# Substitutions in a nanobody against a Bacillota glutaredoxin domain-containing protein

The target was a glutaredoxin domain-containing protein from Bacillota, possibly a single domain of it.

Target sequence: MQTRIADRKKFFKRKELHMKVVMYGTKACPDCVEAEEILKEKGIQYLYMEFSDNIGYLKRFLTLRDTNPIFDEVKENHWVGVPCFQFQDGSLSLDIDEVVKRAEEEA

Starting nanobody, numbered sequentially rather than by an antibody scheme: QLQLVESGGGLVQAGGSLRLSCTASGSYKKMGWFRQGPGKEREFVAVIRSRTGSKYYVDSVKGRFTISRDNAKNTLYLQMNSLKSEDTAVYYCAARVSSVPQETYWGKGTRVTVSS

Predicted complex (target, then binder):
Amino acid sequence: MQTRIADRKKFFKRKELHMKVVMYGTKACPDCVEAEEILKEKGIQYLYMEFSDNIGYLKRFLTLRDTNPIFDEVKENHWVGVPCFQFQDGSLSLDIDEVVKRAEEEA
Amino acid sequence: QLQLVESGGGLVQAGGSLRLSCTASGSYKKMGWFRQGPGKEREFVAVIRSRTGSKYYVDSVKGRFTISRDNAKNTLYLQMNSLKSEDTAVYYCAARVSSVPQETYWGKGTRVTVSS
Repeated sequence: MQTRIADRKKFFKRKELHMKVVMYGTKACPDCVEAEEILKEKGIQYLYMEFSDNIGYLKRFLTLRDTNPIFDEVKENHWVGVPCFQFQDGSLSLDIDEVVKRAEEEA
Repeated sequence: QLQLVESGGGLVQAGGSLRLSCTASGSYKKMGWFRQGPGKEREFVAVIRSRTGSKYYVDSVKGRFTISRDNAKNTLYLQMNSLKSEDTAVYYCAARVSSVPQETYWGKGTRVTVSS
């Protein structure tokens, strides 16, 4: 019922990069498609909250978008703000290069 | 206005090669290639990121396609080798000005047809 997050963790291949990140986005977004391919290529363990799979994932994203100043420019420009990455410490990034850099530093 | 102009598409036999070009009118944080096959959704092919120079490819083209960029000519290339019929698609150049997502600029596309 509400445990799709745990199921998604089972599908990700593990490598020497042990960083875990949640990715919010959708297949309709080219940057999201690209970002997922980069995560796979780098062997970064991730959980993808893809909006077309479950409206609850979009609701979680909107809560983040409505409460975090990282999205101020996004809202001003009428952008969605995806892909959005959330690290284990709860911090957010909109930049896949930062995700890769953090994963490499932790390795 | 941002302008992206693709060229280099055409008809080629399976096993052959083509080189696509995309000439851009400005500087971008990343540039890449997407494609749309008959009856399919547009899919990611390859990207080169300006800050790191890193190149990324969809699994189905790894080892066969090479993305590159000539900064002096502001031109993105896709060298496509060992072409297969499933590579048949309209290929689109895509560019982004900013690190923050959403403003993706698209070319009009160039058609690649791979015949058996």

All structures and binding effects were computed rather than measured, and may be mistaken.

## P101S

The starting nanobody was the first template, meaning the best design so far. Its Pro101 lay against target Val82 and Pro83. With P101S, the predicted association with the target seemed to hold. Serine rested on target Trp79 instead, perhaps an even exchange, and the template was unchanged.

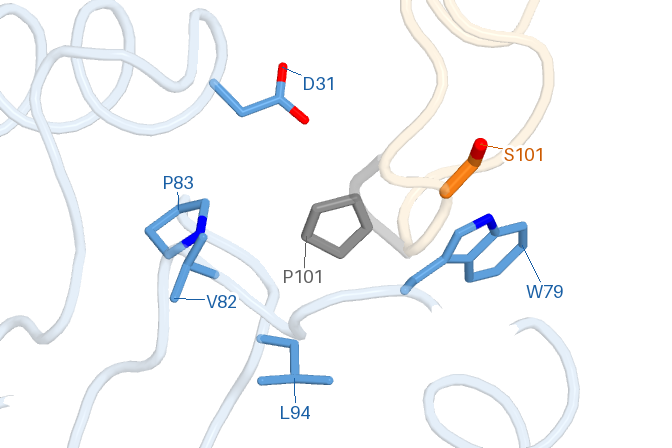
P101S near target Trp79, Val82 and Pro83, with the old side chain gray, the new one orange and target residues blue. Throughout, dashed lines are the polar contacts of just the one model drawn; a bond that most other predictions lack is treated as absent in the text.

## Y56V

Binder Tyr56 packed against Ile38, Glu41 and Lys42 on a target helix. The candidate bearing Y56V was predicted to engage the target less tightly than the template did. It could not be placed reliably, but valine was probably too short to cover that surface. Tyrosine was retained.

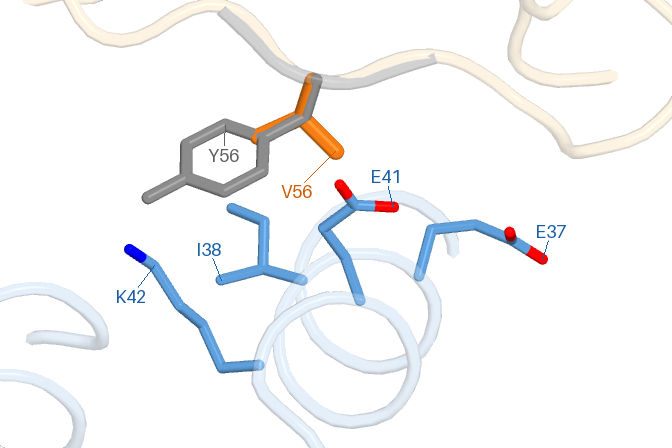
Y56V laid onto the earlier pose, beside target Ile38, Glu41 and Lys42.

## R49Y

Binder Arg49 formed salt bridges with target Glu34, Asp95 and Asp97. The R49Y candidate's affinity was estimated to be higher than the template's. Tyrosine hydrogen-bonded to target Glu34 and packed against Ile96 and Asp97, while binder Thr52 gained a hydrogen bond to Asp97. A ring with a polar tip apparently suited this partly hydrophobic site better than a flexible cation. R49Y was carried forward.

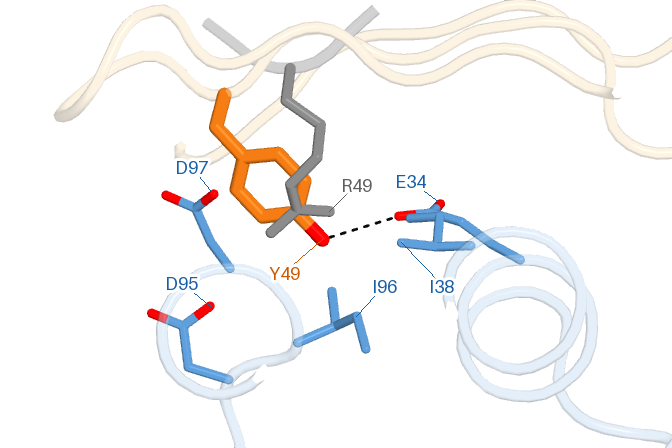
R49Y among target Glu34, Asp95, Ile96 and Asp97.

## E103L

Binder Glu103 only grazed target Trp79. With E103L, the modelled association seemed to deteriorate sharply, and no dependable pose emerged. So marginal a contact did not explain so large a loss. The template kept glutamate.

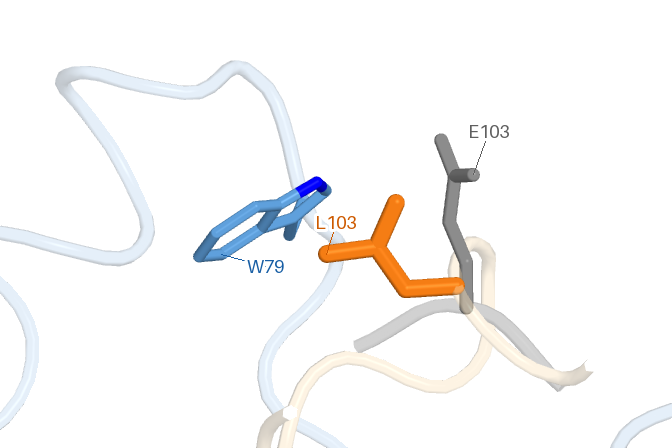
E103L laid onto the earlier pose, next to target Trp79.

## R51L

In the template, Arg51 made only glancing contact with target Asp95. The binder bearing R51L was predicted to engage the target more tightly than the template did. In a shifted pose, leucine lay against target Asp97 and Lys101 and made a backbone hydrogen bond to Asp97. Binder Thr52 and Ser54 reached target Val100 and Ile38, respectively, while binder Phe34 and Phe44 lost contacts. Removing a positive charge near target Lys101 may have let the loop settle on that helix. R51L joined the template.

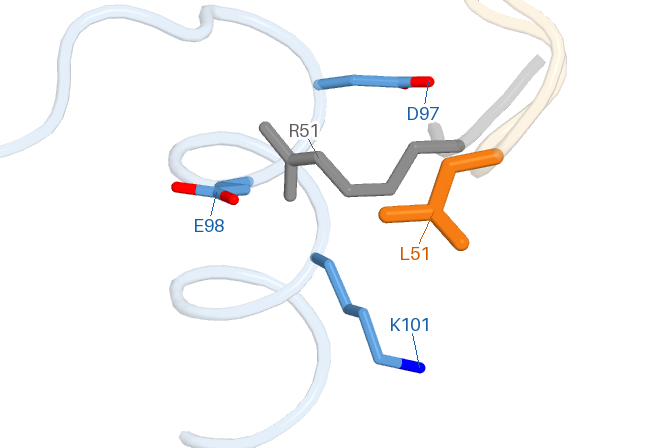
R51L near target Asp97, Glu98 and Lys101, with the old binder laid onto the new pose.

## Q102E

Binder Gln102 rested against Trp79 in a target loop. The Q102E candidate's affinity was estimated to be lower than the template's. Glutamate kept that contact and is similar in shape, so the likely cost was its negative charge near an acidic surface. Glutamine stayed.

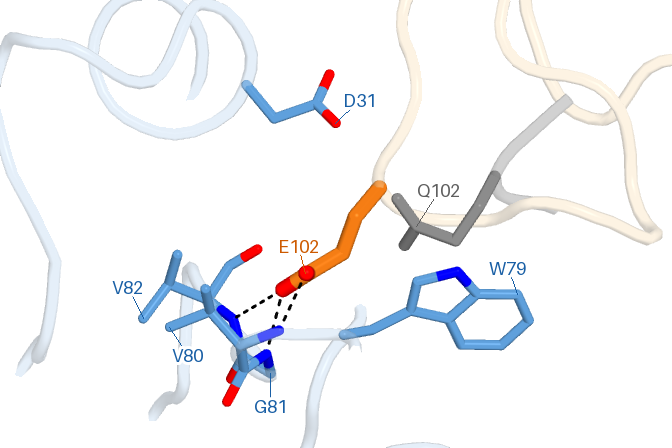
Q102E with target Asp31, Trp79, Val80 and Val82.

## K29Y

Binder Lys29 packed against target Asp95 and formed a salt bridge with it. With K29Y, the predicted association seemed to improve. Tyrosine kept the packing and replaced the salt bridge with a hydrogen bond. Binder Ser50, Ser99 and Pro101 also gained contacts with target Asp97, Asp95 and Trp79, respectively. The rigid ring may have helped seat the neighbouring loops, and this candidate became the template.

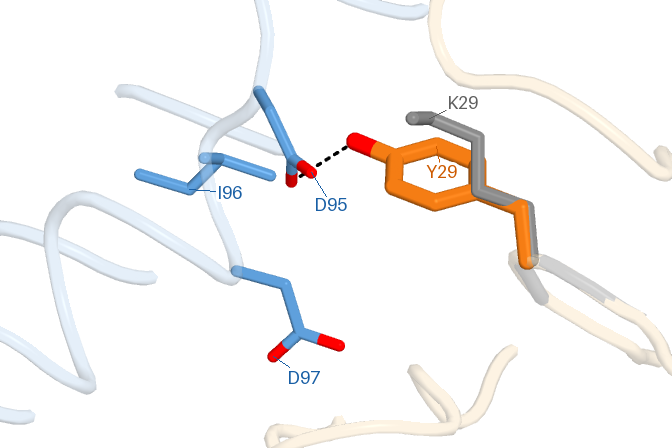
K29Y beside target Asp95, Ile96 and Asp97.

## Y49H

Binder Tyr49 now hydrogen-bonded to target Glu34 and lay against Ile38, Ile96 and Asp97. The candidate bearing Y49H was predicted to engage the target far less tightly than the template did. Histidine made only a hydrogen bond to target Asp97, the pose moved, and binder Ser50 and Leu51 lost their backbone bonds to that residue. The smaller ring probably could not both reach Glu34 and cover the isoleucines. It was not adopted.

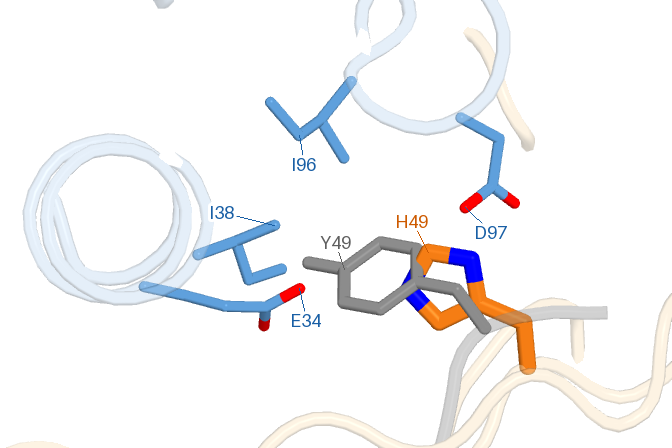
Y49H among target Glu34, Ile38, Ile96 and Asp97.

## K30H

Binder Lys30 formed salt bridges with target Asp31 and Glu34. The K30H candidate's affinity was estimated to be far below the template's, and its placement was uncertain. Histidine, shorter and mostly neutral, presumably could not pair with these carboxylates as lysine had. Lysine was kept.

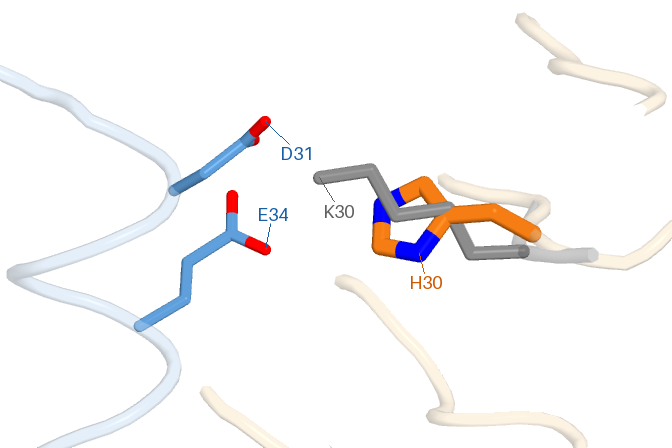
K30H laid onto the earlier pose, facing target Asp31 and Glu34.

## Y49W

Tryptophan next replaced binder Tyr49, which spanned target Glu34, Ile38, Ile96 and Asp97. With Y49W, the computed association seemed to deteriorate greatly. In an altered pose, the indole touched target Asp31, Ala35, Pro83 and Ile96 but made no hydrogen bond to Glu34. Binder Ser50 and Leu51 again lost their backbone bonds to target Asp97. The site seemed to need tyrosine's shape and hydroxyl more than aromatic bulk, and the template stood.

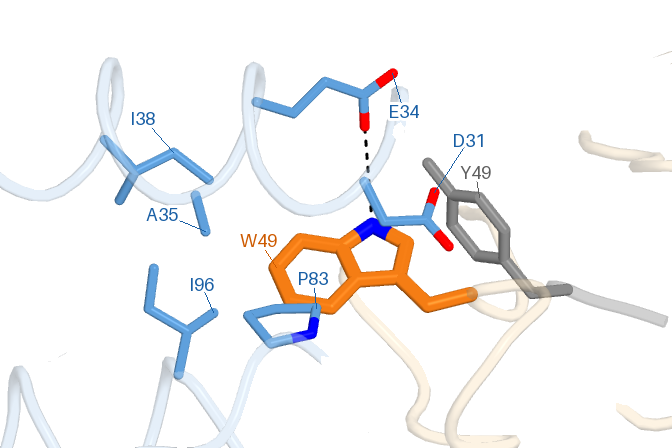
Y49W near target Asp31, Ala35, Pro83 and Ile96, with the old binder laid onto the new pose.

## T52R

Binder Thr52 hydrogen-bonded to target Asp97 through both backbone and side chain, and packed against Asp97, Val100 and Lys101. The binder bearing T52R was expected to engage the target less tightly than the template did. The pose changed, with arginine forming salt bridges to target Glu34 and Glu41. Binder Tyr29 lost its hold on target Asp95, and binder Lys30 its bridge to Glu34. The new ion pairs apparently did not make up for threonine's close fit, and T52R was dropped.

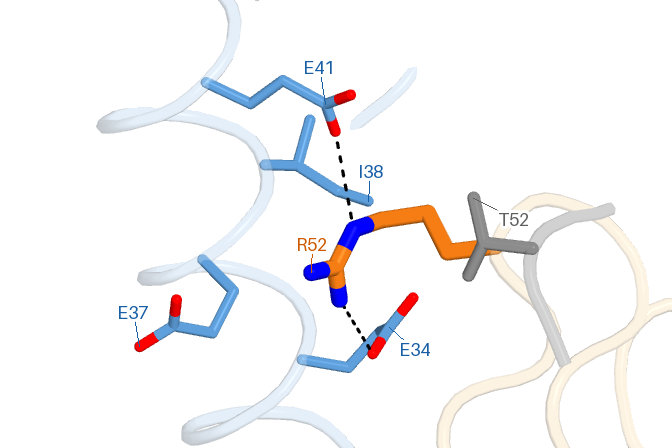
T52R near target Glu34, Glu37 and Glu41, with the old binder laid onto the new pose.

## S50A

Binder Ser50 made a backbone hydrogen bond to target Asp97. The S50A candidate's affinity was estimated to be close to the template's. Alanine preserved the bond, suggesting that the hydroxyl contributed little. The template retained serine.

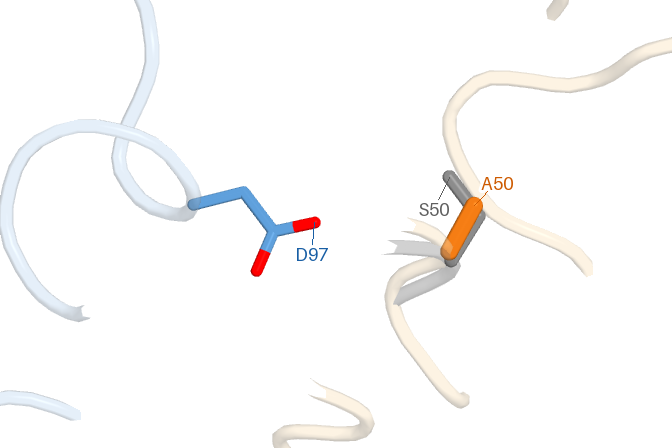
S50A beside target Asp97.

## Y49R

This substitution restored arginine in place of binder Tyr49, the partner of target Glu34, Ile38, Ile96 and Asp97. With Y49R, the predicted association seemed to deteriorate. The original salt bridges returned, but the binder moved and its Tyr29 lost contact with target Asp95. As in the earlier comparison, charge pairing seemed a poorer fit than tyrosine's mix of packing and hydrogen bonding. Tyrosine remained.

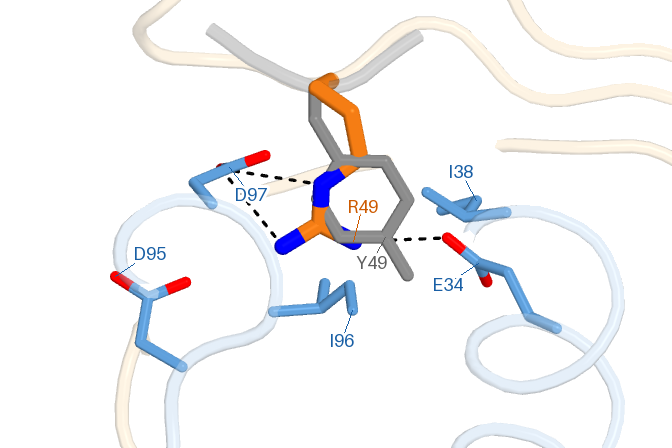
Y49R among target Glu34, Asp95, Ile96 and Asp97.

## Y29L

Binder Tyr29 lay against target Asp95 and hydrogen-bonded to it. The candidate bearing Y29L was predicted to engage the target much less tightly than the template did. Its pose was unresolved. Lysine and tyrosine can both donate a hydrogen bond to aspartate, and leucine's inability to do so may explain the loss. Y29L was discarded.

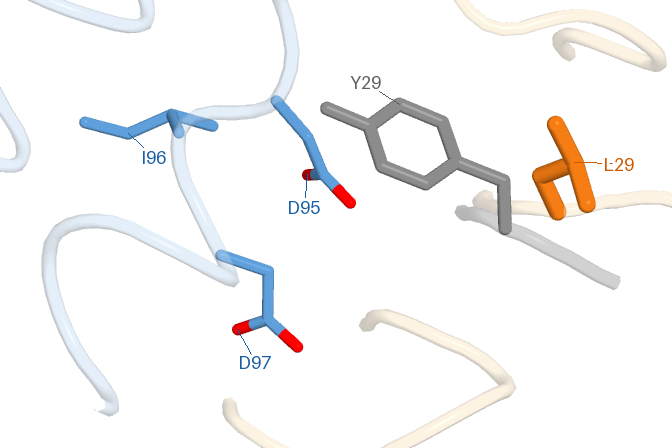
Y29L with target Asp95, Ile96 and Asp97.

## R96N

Binder Arg96 formed a salt bridge with target Asp31. The R96N candidate's affinity was estimated to be far lower than the template's. No trustworthy arrangement was obtained, but asparagine probably lacked the reach and charge that this pairing required. Arginine was retained.

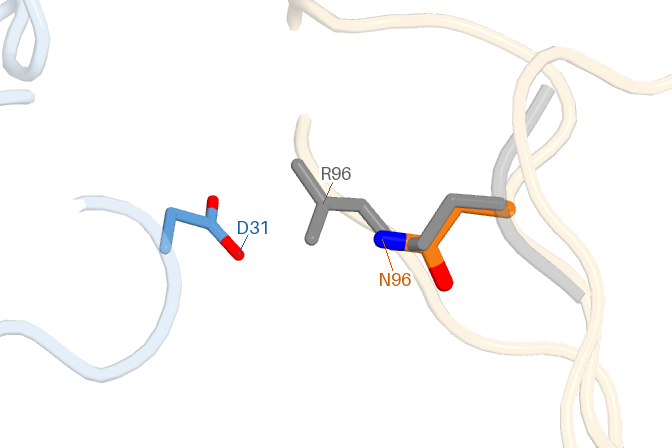
R96N laid onto the earlier pose, opposite target Asp31.

## Q102W

Binder Gln102 now hydrogen-bonded to target Glu73 as well as touching Trp79. With Q102W, the modelled association seemed to deteriorate severely, and the binder could not be positioned with confidence. Together with Q102E, this suggested a preference for a neutral, polar side chain of moderate size. The template was unchanged.

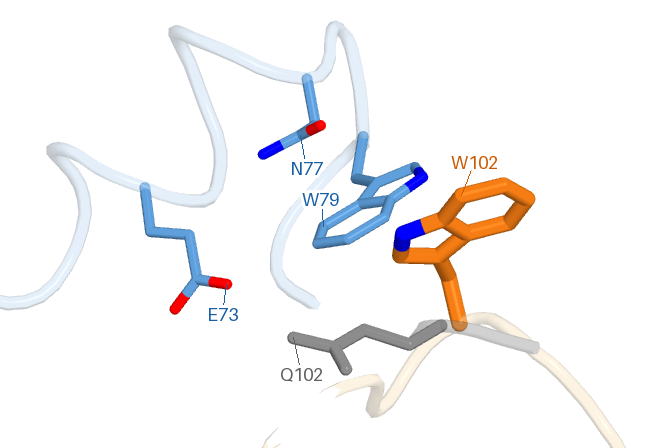
Q102W laid onto the earlier pose, near target Glu73, Asn77 and Trp79.

## T52Y

Tyrosine replaced binder Thr52, which bonded to target Asp97 and touched Val100 and Lys101. The binder bearing T52Y was predicted to engage the target less tightly than the template did. Tyrosine kept the packing and backbone bond and added a hydrogen bond to target Glu104, while neighbouring residues also gained contacts. However, the side-chain bond to Asp97 disappeared, as did hydrogen bonds from binder Tyr29 and Ser50. These losses may have outweighed the gains, though the contacts alone did not settle this. Threonine stayed.

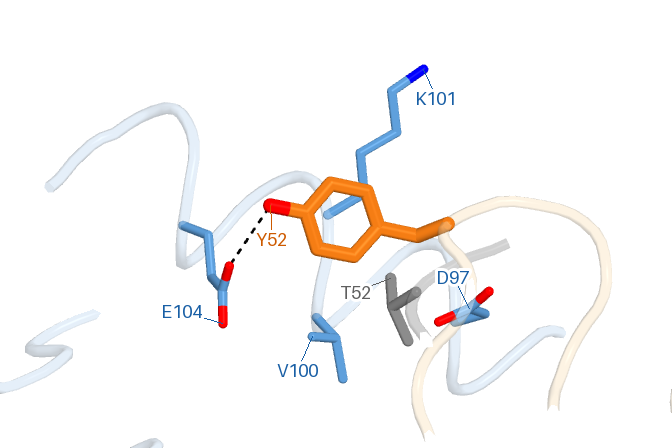
T52Y along target Asp97, Val100, Lys101 and Glu104.

## S54T+P101S

Binder Ser54 touched target Ile38, and binder Pro101 lay against target Trp79. The S54T+P101S candidate's affinity was estimated to be higher than the template's. Thr54 reached target Lys42 as well as Ile38, and Ser101 stayed on Trp79. Binder Tyr56 exchanged contact with target Glu34 for Ile38 and Glu41. Binder Tyr29 gained a hydrogen bond to the backbone of target Ile96, while binder Gln102 lost its bond to Glu73.

Threonine's extra methyl group may have improved packing on the helix. P101S had been neutral only in the starting design, however, and neither substitution was tested alone in this template, so the credit could not be assigned. Both were carried forward.

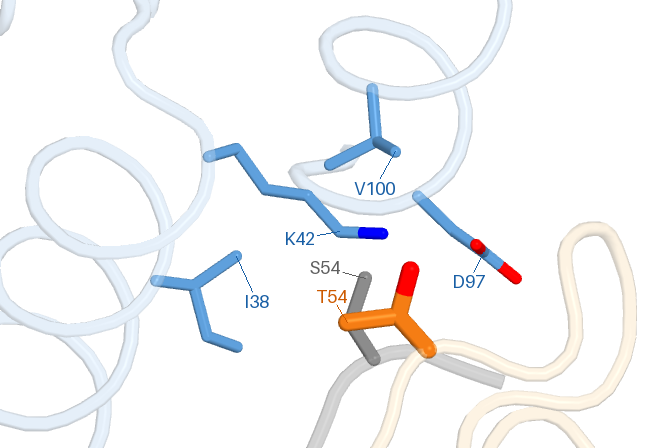
S54T near target Ile38, Lys42, Asp97 and Val100.

## K29Y+R49Y+R51L+S54T+P101S

The best design overall combined these substitutions. It was predicted to bind far better than the starting nanobody, and its interface was modelled with confidence.

Final sequence: QLQLVESGGGLVQAGGSLRLSCTASGSYYKMGWFRQGPGKEREFVAVIYSLTGTKYYVDSVKGRFTISRDNAKNTLYLQMNSLKSEDTAVYYCAARVSSVSQETYWGKGTRVTVSS

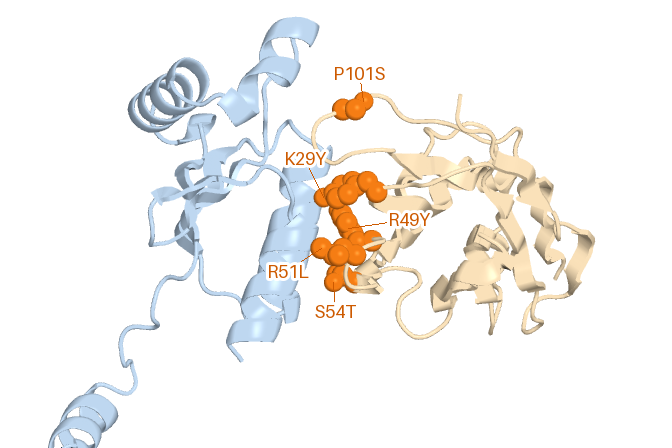
The final complex, with the target pale blue, the binder pale orange and side chains that differ from the start as orange spheres.

## What the predictions favored

Although the target site was largely acidic, the predictions favored positive charge only in particular places. Binder Lys30 and Arg96 paired with target Asp31, and Lys30 also with Glu34; shorter, largely neutral replacements were very costly. Around target Asp95 to Lys101, uncharged residues were preferred to the original cations: tyrosine at binder positions 29 and 49, combining packing with a hydrogen bond, and leucine at 51. Position 52 favored a compact threonine bonded to target Asp97.

Binder Tyr56 and Thr54 covered the target helix around Ile38, although the separate value of Thr54 was untested. Binder Val100, Ser101 and Gln102 met target Trp79. Alanine at binder position 50 and either proline or serine at 101 appeared tolerable.

The predictions argued against histidine, tryptophan or arginine at binder position 49, large residues at 52, a purely hydrophobic side chain at 29, a short one at 56, and acidic or bulky ones at 102. They also favored keeping binder Glu103 over leucine, for reasons its contacts did not reveal.